The target was bacterial peptide deformylase.

Target sequence: MRFLNILEYPDIKLRIKAKPLSSNEVPENIPLIKDLAYTMYKADGVGLAATQVGEDKRIIVIDISRKTDKDKIFSLDEGNILNANKDLIVAINPEIISKEGKTVYEEGCLSIPKFNADIERASEIKVRALDLSGKEIIVEAQGLLGIVFQHEIDHLDGILFIDKASPLKRSLYNAALKKSKVKKQEKDVSYTS

Starting minibinder sequence: QSRSQKEAEEFILTYLSREMERLYLEMQRPDVSEERKDRLWERYERVMDIKHAARKAFGGVDF

The predicted pose of the binder on its target:
């Protein structure tokens, strides 16, 4: 298992629209799915989409359990992270087939460091996906799980939660990134002499 | 863990978020010098880092 490079906003690769897998493509993508789960846990996230690591495949991993013994998970079975952890959800070709209600939650994203914003989501959803065996599953999700599912599925369509944030919050973050980038460039020039 | 603790944590995060917004709006005033803007950005970055650390300590999650 490898820690994959998590792409950061405003990287244009985060805007790709991922391609669905056929069921016979699932076994060859198990190594990627293991790396996604490992990367999510290592980064202390509760979700990760394949597009966040530059893969244009419709795969997401989710674990909202917030297990306190993360070191034990990594040491027990790196090769069996998918089987030994029953709180891990793997969803391939996830599609929201029903939405109900509304809720607002202050979201964060591994791809948008230190940015948080209140985002409106459906409060209850049903998701159709393939599991690790290529078998169709229906997941009924509410609360944090439903919010994370909607967030991760958006990633597969090149949609970031900053797109849904207030214009003020989005402008503020963009201005801060621009200022930080200028400071970094000034430091890099200083070091090269 | 308790409702009182959760209310205090939410208050702290809300306060820090409003301070970041206040600093940004101050920077947008037409009579603010470039030197003043630089100092306001330094404060903004510090408040942002404090909020980030507090959110993680309070059990905040990243998707």
């Amino acid at each position: 298992m490898r820690f994959l490079n998590i792409l950061e906003y405003p990287d244009i690769k985060l805007r790709i629209k991922a391609k669905p897998l056929s069921s016979n493509e699932v076994p060859e993508n198990i190594p990627l799915i293991k790396d996604l789960a490992y990367t999510m846990y290592k980064a202390d996230g509760v979700g990760l989409a394949a597009t966040q690591v530059g893969e244009d495949k419709r795969i997401i991993v989710i674990d909202i359990s917030r297990k306190t013994d993360k070191d034990k998970i990594f040491s027990l079975d790196e090769g069996n992270i998918l089987n030994a952890n029953k709180d891990l959800i793997v969803a391939i070709n996830p599609e929201i087939i029903s939405k109900e209600g509304k809720t607002v939650y202050e979201e964060g994203c591994l791809s948008i460091p230190k940015f948080n914003a209140d985002i409106e989501r459906a409060s209850e959803i049903k998701v159709r996906a393939l599991d690790l065996s290529g078998k169709e599953i229906i997941v009924e999700a509410q609360g944090l799980l439903g919010i994370v599912f909607q967030h991760e599925i958006d990633h597969l369509d090149g949609i970031l939660f900053i797109d849904k944030a207030s214009p003020l919050k989005r402008s503020l973050y963009n201005a801060a990134l621009k200022k930080s980038k200028v400071k970094k460039q000034e430091k890099d020039v200083s070091y090269t002499s | 863990q308790s409702r009182s603790q959760k209310e205090a944590e939410e208050f702290i995060l809300t306060y820090l978020s409003r301070e970041m917004e206040r600093l940004y709006l101050e920077m947008q005033r037409p009579d603010v010098s470039e030197e003043r803007k630089d100092r306001l950005w330094e404060r903004y970055e510090r408040v942002m880092d404090i909020k980030h650390a507090a959110r993680k300590a309070f059990g905040g999650v990243d998707f």

All structures and outcomes described here were computed, and none rests on a binding measurement.

## Design 1: H52N

The first change, H52N, fell in the binder's second helix, where the histidine rested against K114 in a target loop. It was predicted to be neutral, so the starting design remained the running best. Asparagine made the same contact, which suggested that the imidazole ring was not needed there.

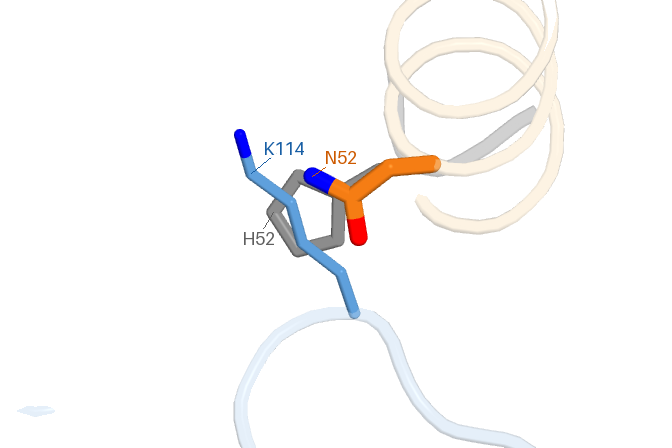
The H52N change beside target K114, with the old side chain in gray, the new one in orange and target residues in blue. Throughout, dashed lines are the polar contacts of just the one model drawn; the text goes by what most predictions agree on, which may be fewer bonds.

## Design 2: K51E

K51E reversed the neighboring charge. The lysine formed a salt bridge with target E106, although it also lay near the like charge of target K169. The design was expected to be a weaker binder and was set aside. E51 found no lasting contact, and a new hydrogen bond from binder R55 to target N116 did not compensate. Pairing with E106 probably mattered more than relieving any repulsion from K169.

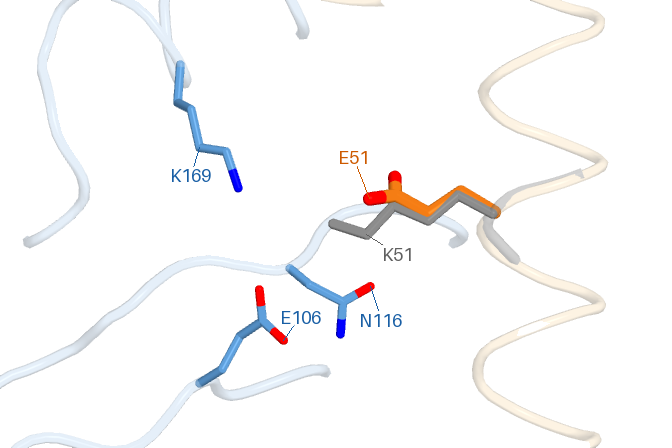
Binder change K51E with target E106, N116 and K169.

## Design 3: G59A

G59A added a methyl group in the binder's C-terminal loop, where the glycine only brushed target R66. This was computed to be unfavorable, even though the A59 backbone made a hydrogen bond to R66. The contacts did not explain the result; the loop may have needed glycine's conformational freedom.

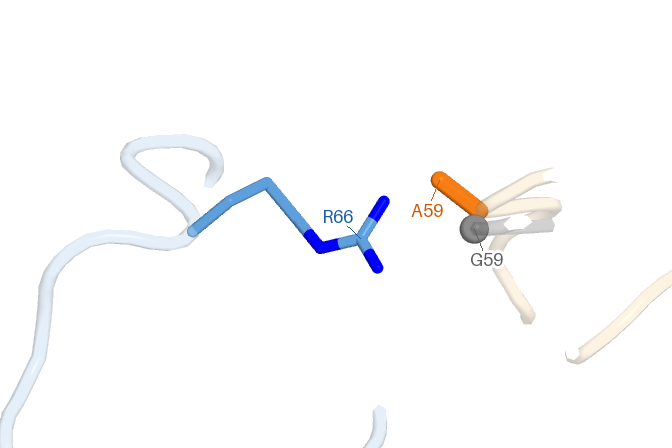
Binder change G59A next to target R66.

## Design 4: F63M

F63M replaced the binder's last residue. The phenylalanine sat among target V46, Y105, E107, L144, I147, V148 and H151, with a backbone hydrogen bond to G108. The change was predicted to be beneficial, and this design became the running best.

Methionine kept the backbone bond and the other contacts apart from V46 and L144, while binder Y24, in the first helix, picked up target A175. A flexible hydrophobic chain perhaps fitted this largely nonpolar pocket more comfortably than a rigid ring, despite touching less of it.

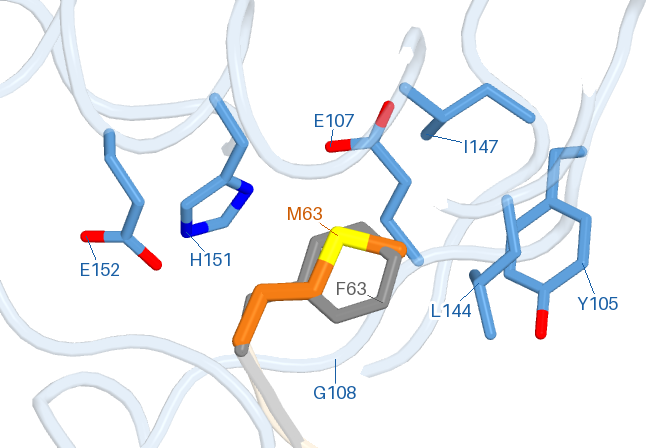
Binder change F63M among target Y105, E107, G108, L144, I147 and H151.

## Design 5: V61L

With M63 in place, V61L enlarged a binder loop residue that lay against target V46. By the model, this design was less likely to bind than the running best. Leucine reached target R66 and L144 as well as V46, but binder Y24 lost target L168, binder Y44 lost L172, and the salt bridge from binder K51 to E106 broke. Accommodating the longer side chain may have shifted the helices out of position.

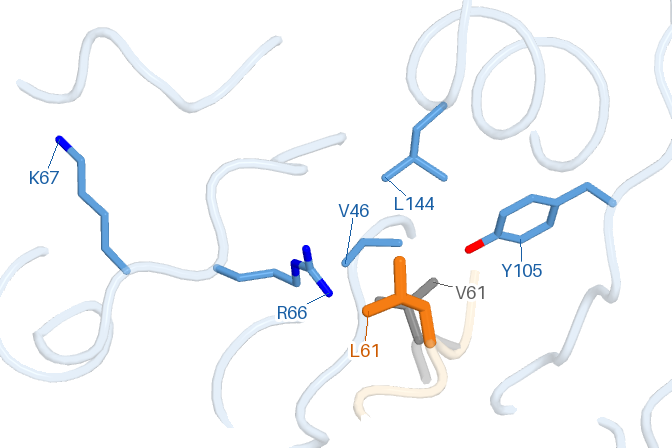
Binder change V61L with target V46, R66, Y105 and L144.

## Design 6: V61S

V61S put a small polar residue in place of the same valine beside target V46. It was expected to hurt, and valine stayed. Serine only grazed target D44, V46 and R66, although binder M63 gained a backbone hydrogen bond with target L110. Taken with the leucine result, this suggested a site suited to a compact hydrophobic side chain.

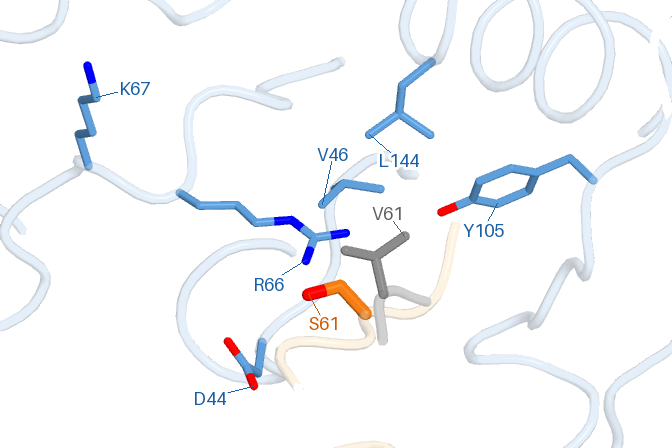
Binder change V61S with target D44, V46 and R66.

## Design 7: D62E

D62E lengthened an acidic side chain in the binder's loop by a methylene. The aspartate shared a backbone hydrogen bond with target V46, lay against G108, C109 and L110, and hydrogen-bonded to the C109 backbone. The design was expected to be a stronger binder and took over as the running best, carrying both M63 and E62.

Glutamate preserved those hydrogen bonds and the G108 and L110 contacts, though it no longer nestled against C109, and binder V61 now met target Y105. The extra reach may have let the carboxylate hold the target backbone while the loop settled into a better position.

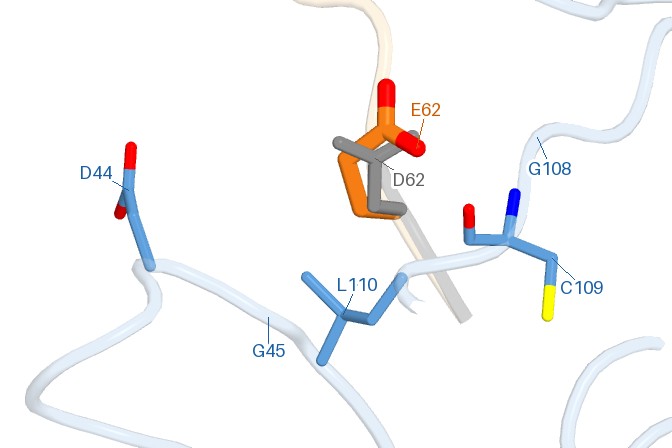
Binder change D62E with target G108, C109 and L110.

## Design 8: W41F

W41F shrank an aromatic residue in the binder's second helix. The tryptophan covered L172, A175, A176 and K179 along a target helix. The change was predicted to be strongly deleterious. Phenylalanine retained only A176 and K179. Binder E21 also lost its salt bridge to target K169 and binder Y24 lost S171, although binder K56 gained a salt bridge with target D44. A single ring seemed too small to span this shallow, alanine-lined surface.

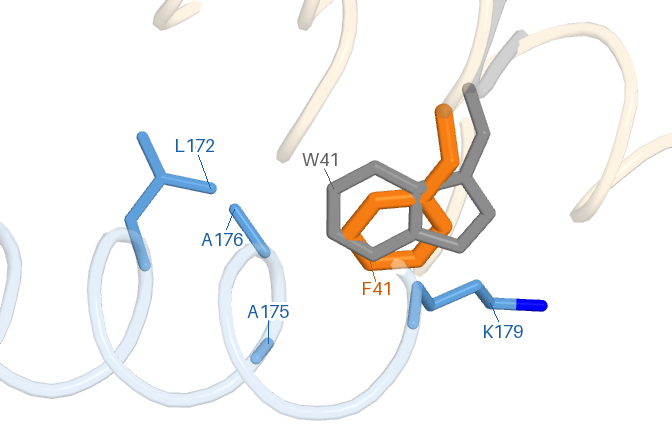
Binder change W41F with target L172, A175, A176 and K179.

## Design 9: W41Y

W41Y swapped that tryptophan, with its hold on the same target helix, for a ring bearing a hydroxyl. By the model, the design was far less likely to bind, and W41 was kept. Tyrosine touched only K179. Binder E21 traded its K169 salt bridge for contact with target L172, and binder Y24 came away from L168 and S171. Both substitutions pointed to the breadth of the indole as the useful property, perhaps also steadying the binder's first helix.

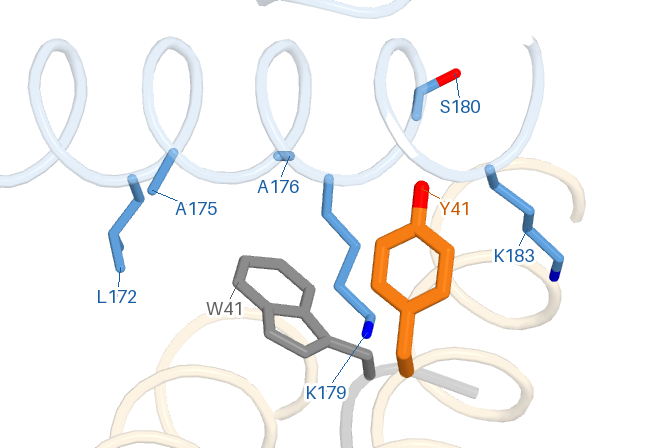
Binder change W41Y with target L172, A175, A176 and K179.

## Design 10: E21V

In the binder's first helix, E21V replaced a glutamate that leaned on target L168 and paired with K169. The outcome was computed to be highly unfavorable. Valine made only a glancing contact with target L172, while binder Y24 lost S171 and binder W41 lost L172. Short and uncharged, it could not replace the salt bridge, which had probably helped position the nearby aromatics.

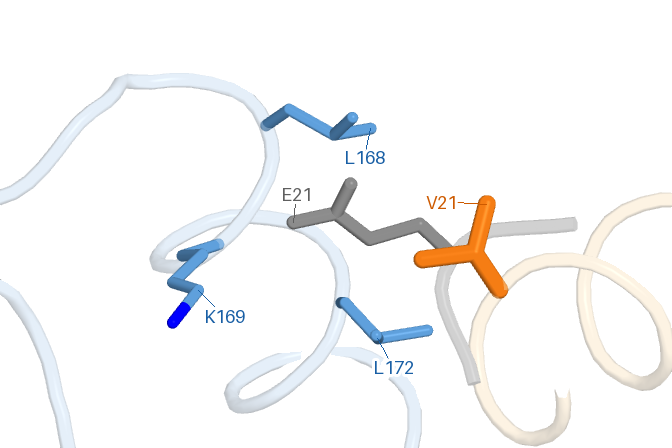
Binder change E21V with target L168, K169 and L172.

## Design 11: S17A

A turn earlier in that helix, S17A removed the hydroxyl from a serine that lightly touched target E106 and K169. This was expected to hurt. Alanine had no persistent target contact, and the surroundings rearranged: binder E21 left K169 for L172, and binder Y24 lost L168 and S171. Binder K51 gained a hydrogen bond to target N116 and binder K56 a salt bridge with D44, without making up the difference. The serine may have supported the polar network around K169.

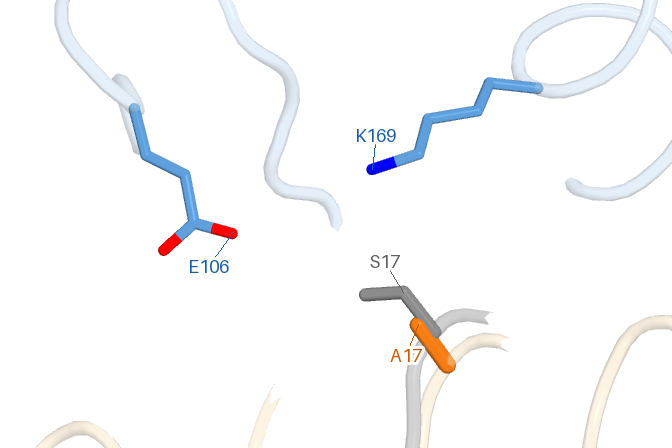
Binder change S17A near target E106 and K169.

## Design 12: E21N

E21N offered a shorter, neutral amide in place of the binder glutamate that engaged target L168 and K169. The design was expected to be a much weaker binder. Asparagine held no stable contact, and binder Y24 lost target S171 and A175. Polarity alone appeared insufficient, as it lacked glutamate's charge and reach.

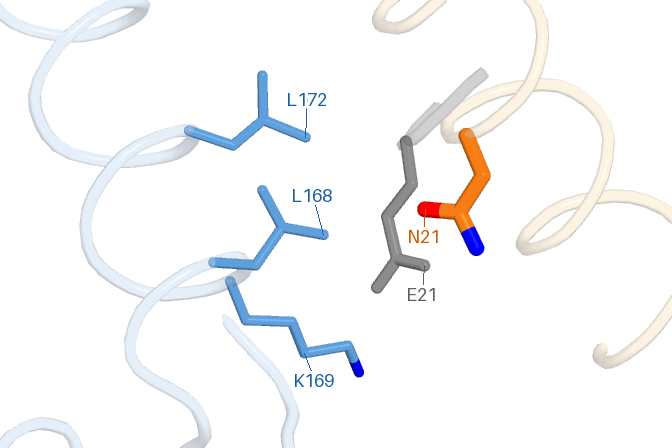
Binder change E21N with target L168, K169 and L172.

## Design 13: M20I

M20I introduced a beta-branched residue into the binder's first helix, where methionine just skimmed target L172. It was predicted to be deleterious. Isoleucine touched L172 just as lightly, so its own contact explained little. However, binder E21 lost its K169 salt bridge, Y24 lost target A175 and W41 lost L172, suggesting that the stiffer side chain disturbed how the helices were presented.

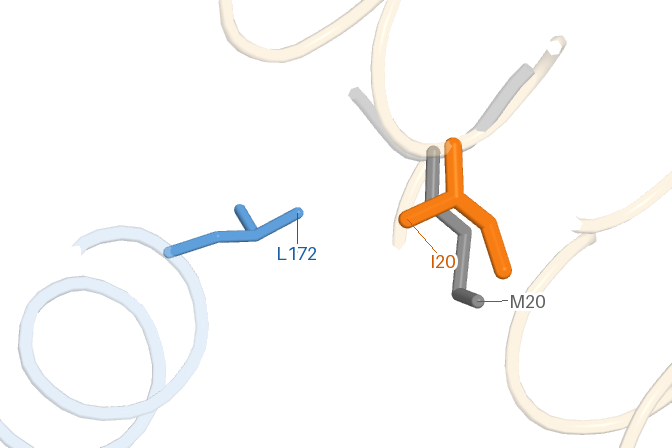
Binder change M20I beside target L172.

## Design 14: K51P

K51P placed proline within the binder's second helix, at the lysine that paired with target E106. This was computed to be very unfavorable. The model could not place the binder with confidence, so no new contacts could be read. Like K51E, the change removed the positive charge, and proline probably distorted the helix as well.

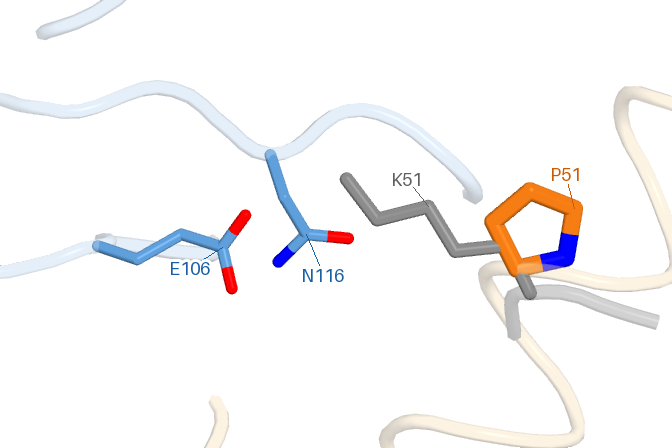
Binder change K51P with target E106 and N116.

## Design 15: E21P

E21P put proline in the binder's first helix, replacing the glutamate that met target L168 and K169. By the model it was less likely to bind, though the drop was smaller than with valine or asparagine. Proline rested against target L172, while binder Y24 lost S171 and A175 and binder W41 lost L172. The new hydrophobic contact may have softened the cost, but the missing salt bridge was the likely problem shared by every replacement here.

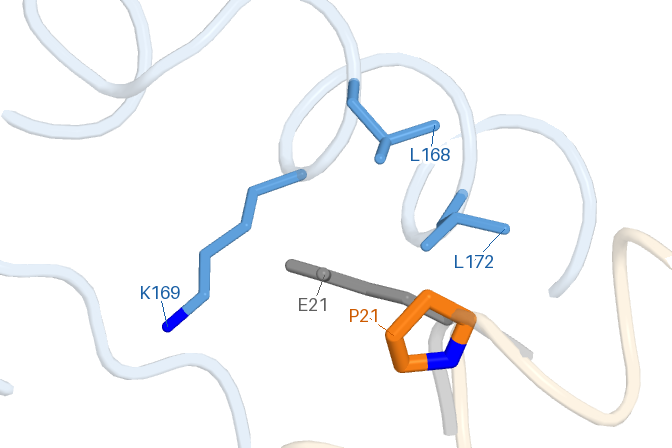
Binder change E21P with target L168, K169 and L172.

## The best design and what the target wanted

Design 7, carrying F63M and D62E, was the best overall. It had a confidently modelled interface and was expected to be a much stronger binder than the start.

Final sequence: QSRSQKEAEEFILTYLSREMERLYLEMQRPDVSEERKDRLWERYERVMDIKHAARKAFGGVEM

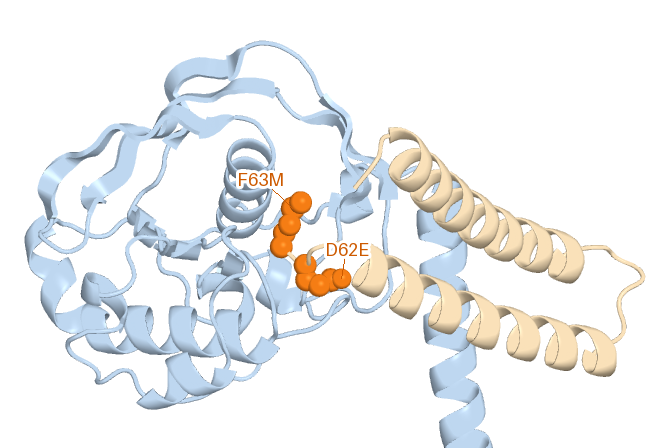
The final complex, with the target in pale blue, the binder in pale orange and the changed side chains, E62 and M63, as orange spheres.

The predictions favored a binder that held the target in two main places. At the pocket, they preferred a C-terminal loop with glycine at 59, compact valine at 61, glutamate at 62 bonding to the target backbone, and flexible, hydrophobic methionine at 63. Along the target helix from L168 to K179, they favored broad tryptophan at 41 and a long acidic side chain at 21 facing K169, with serine at 17 and methionine at 20 in support.

Between these sites, positive lysine at 51 was favored opposite target E106, while position 52 tolerated asparagine. Binder Y24, Y44, M48 and R55 and the salt bridges from D38 and D49 also lined the interface, but were never varied. The predictions argued against smaller rings at 41, removing the charges at 21 or 51, proline at either helical site, and leucine or serine at 61, even when a change brought new local contacts.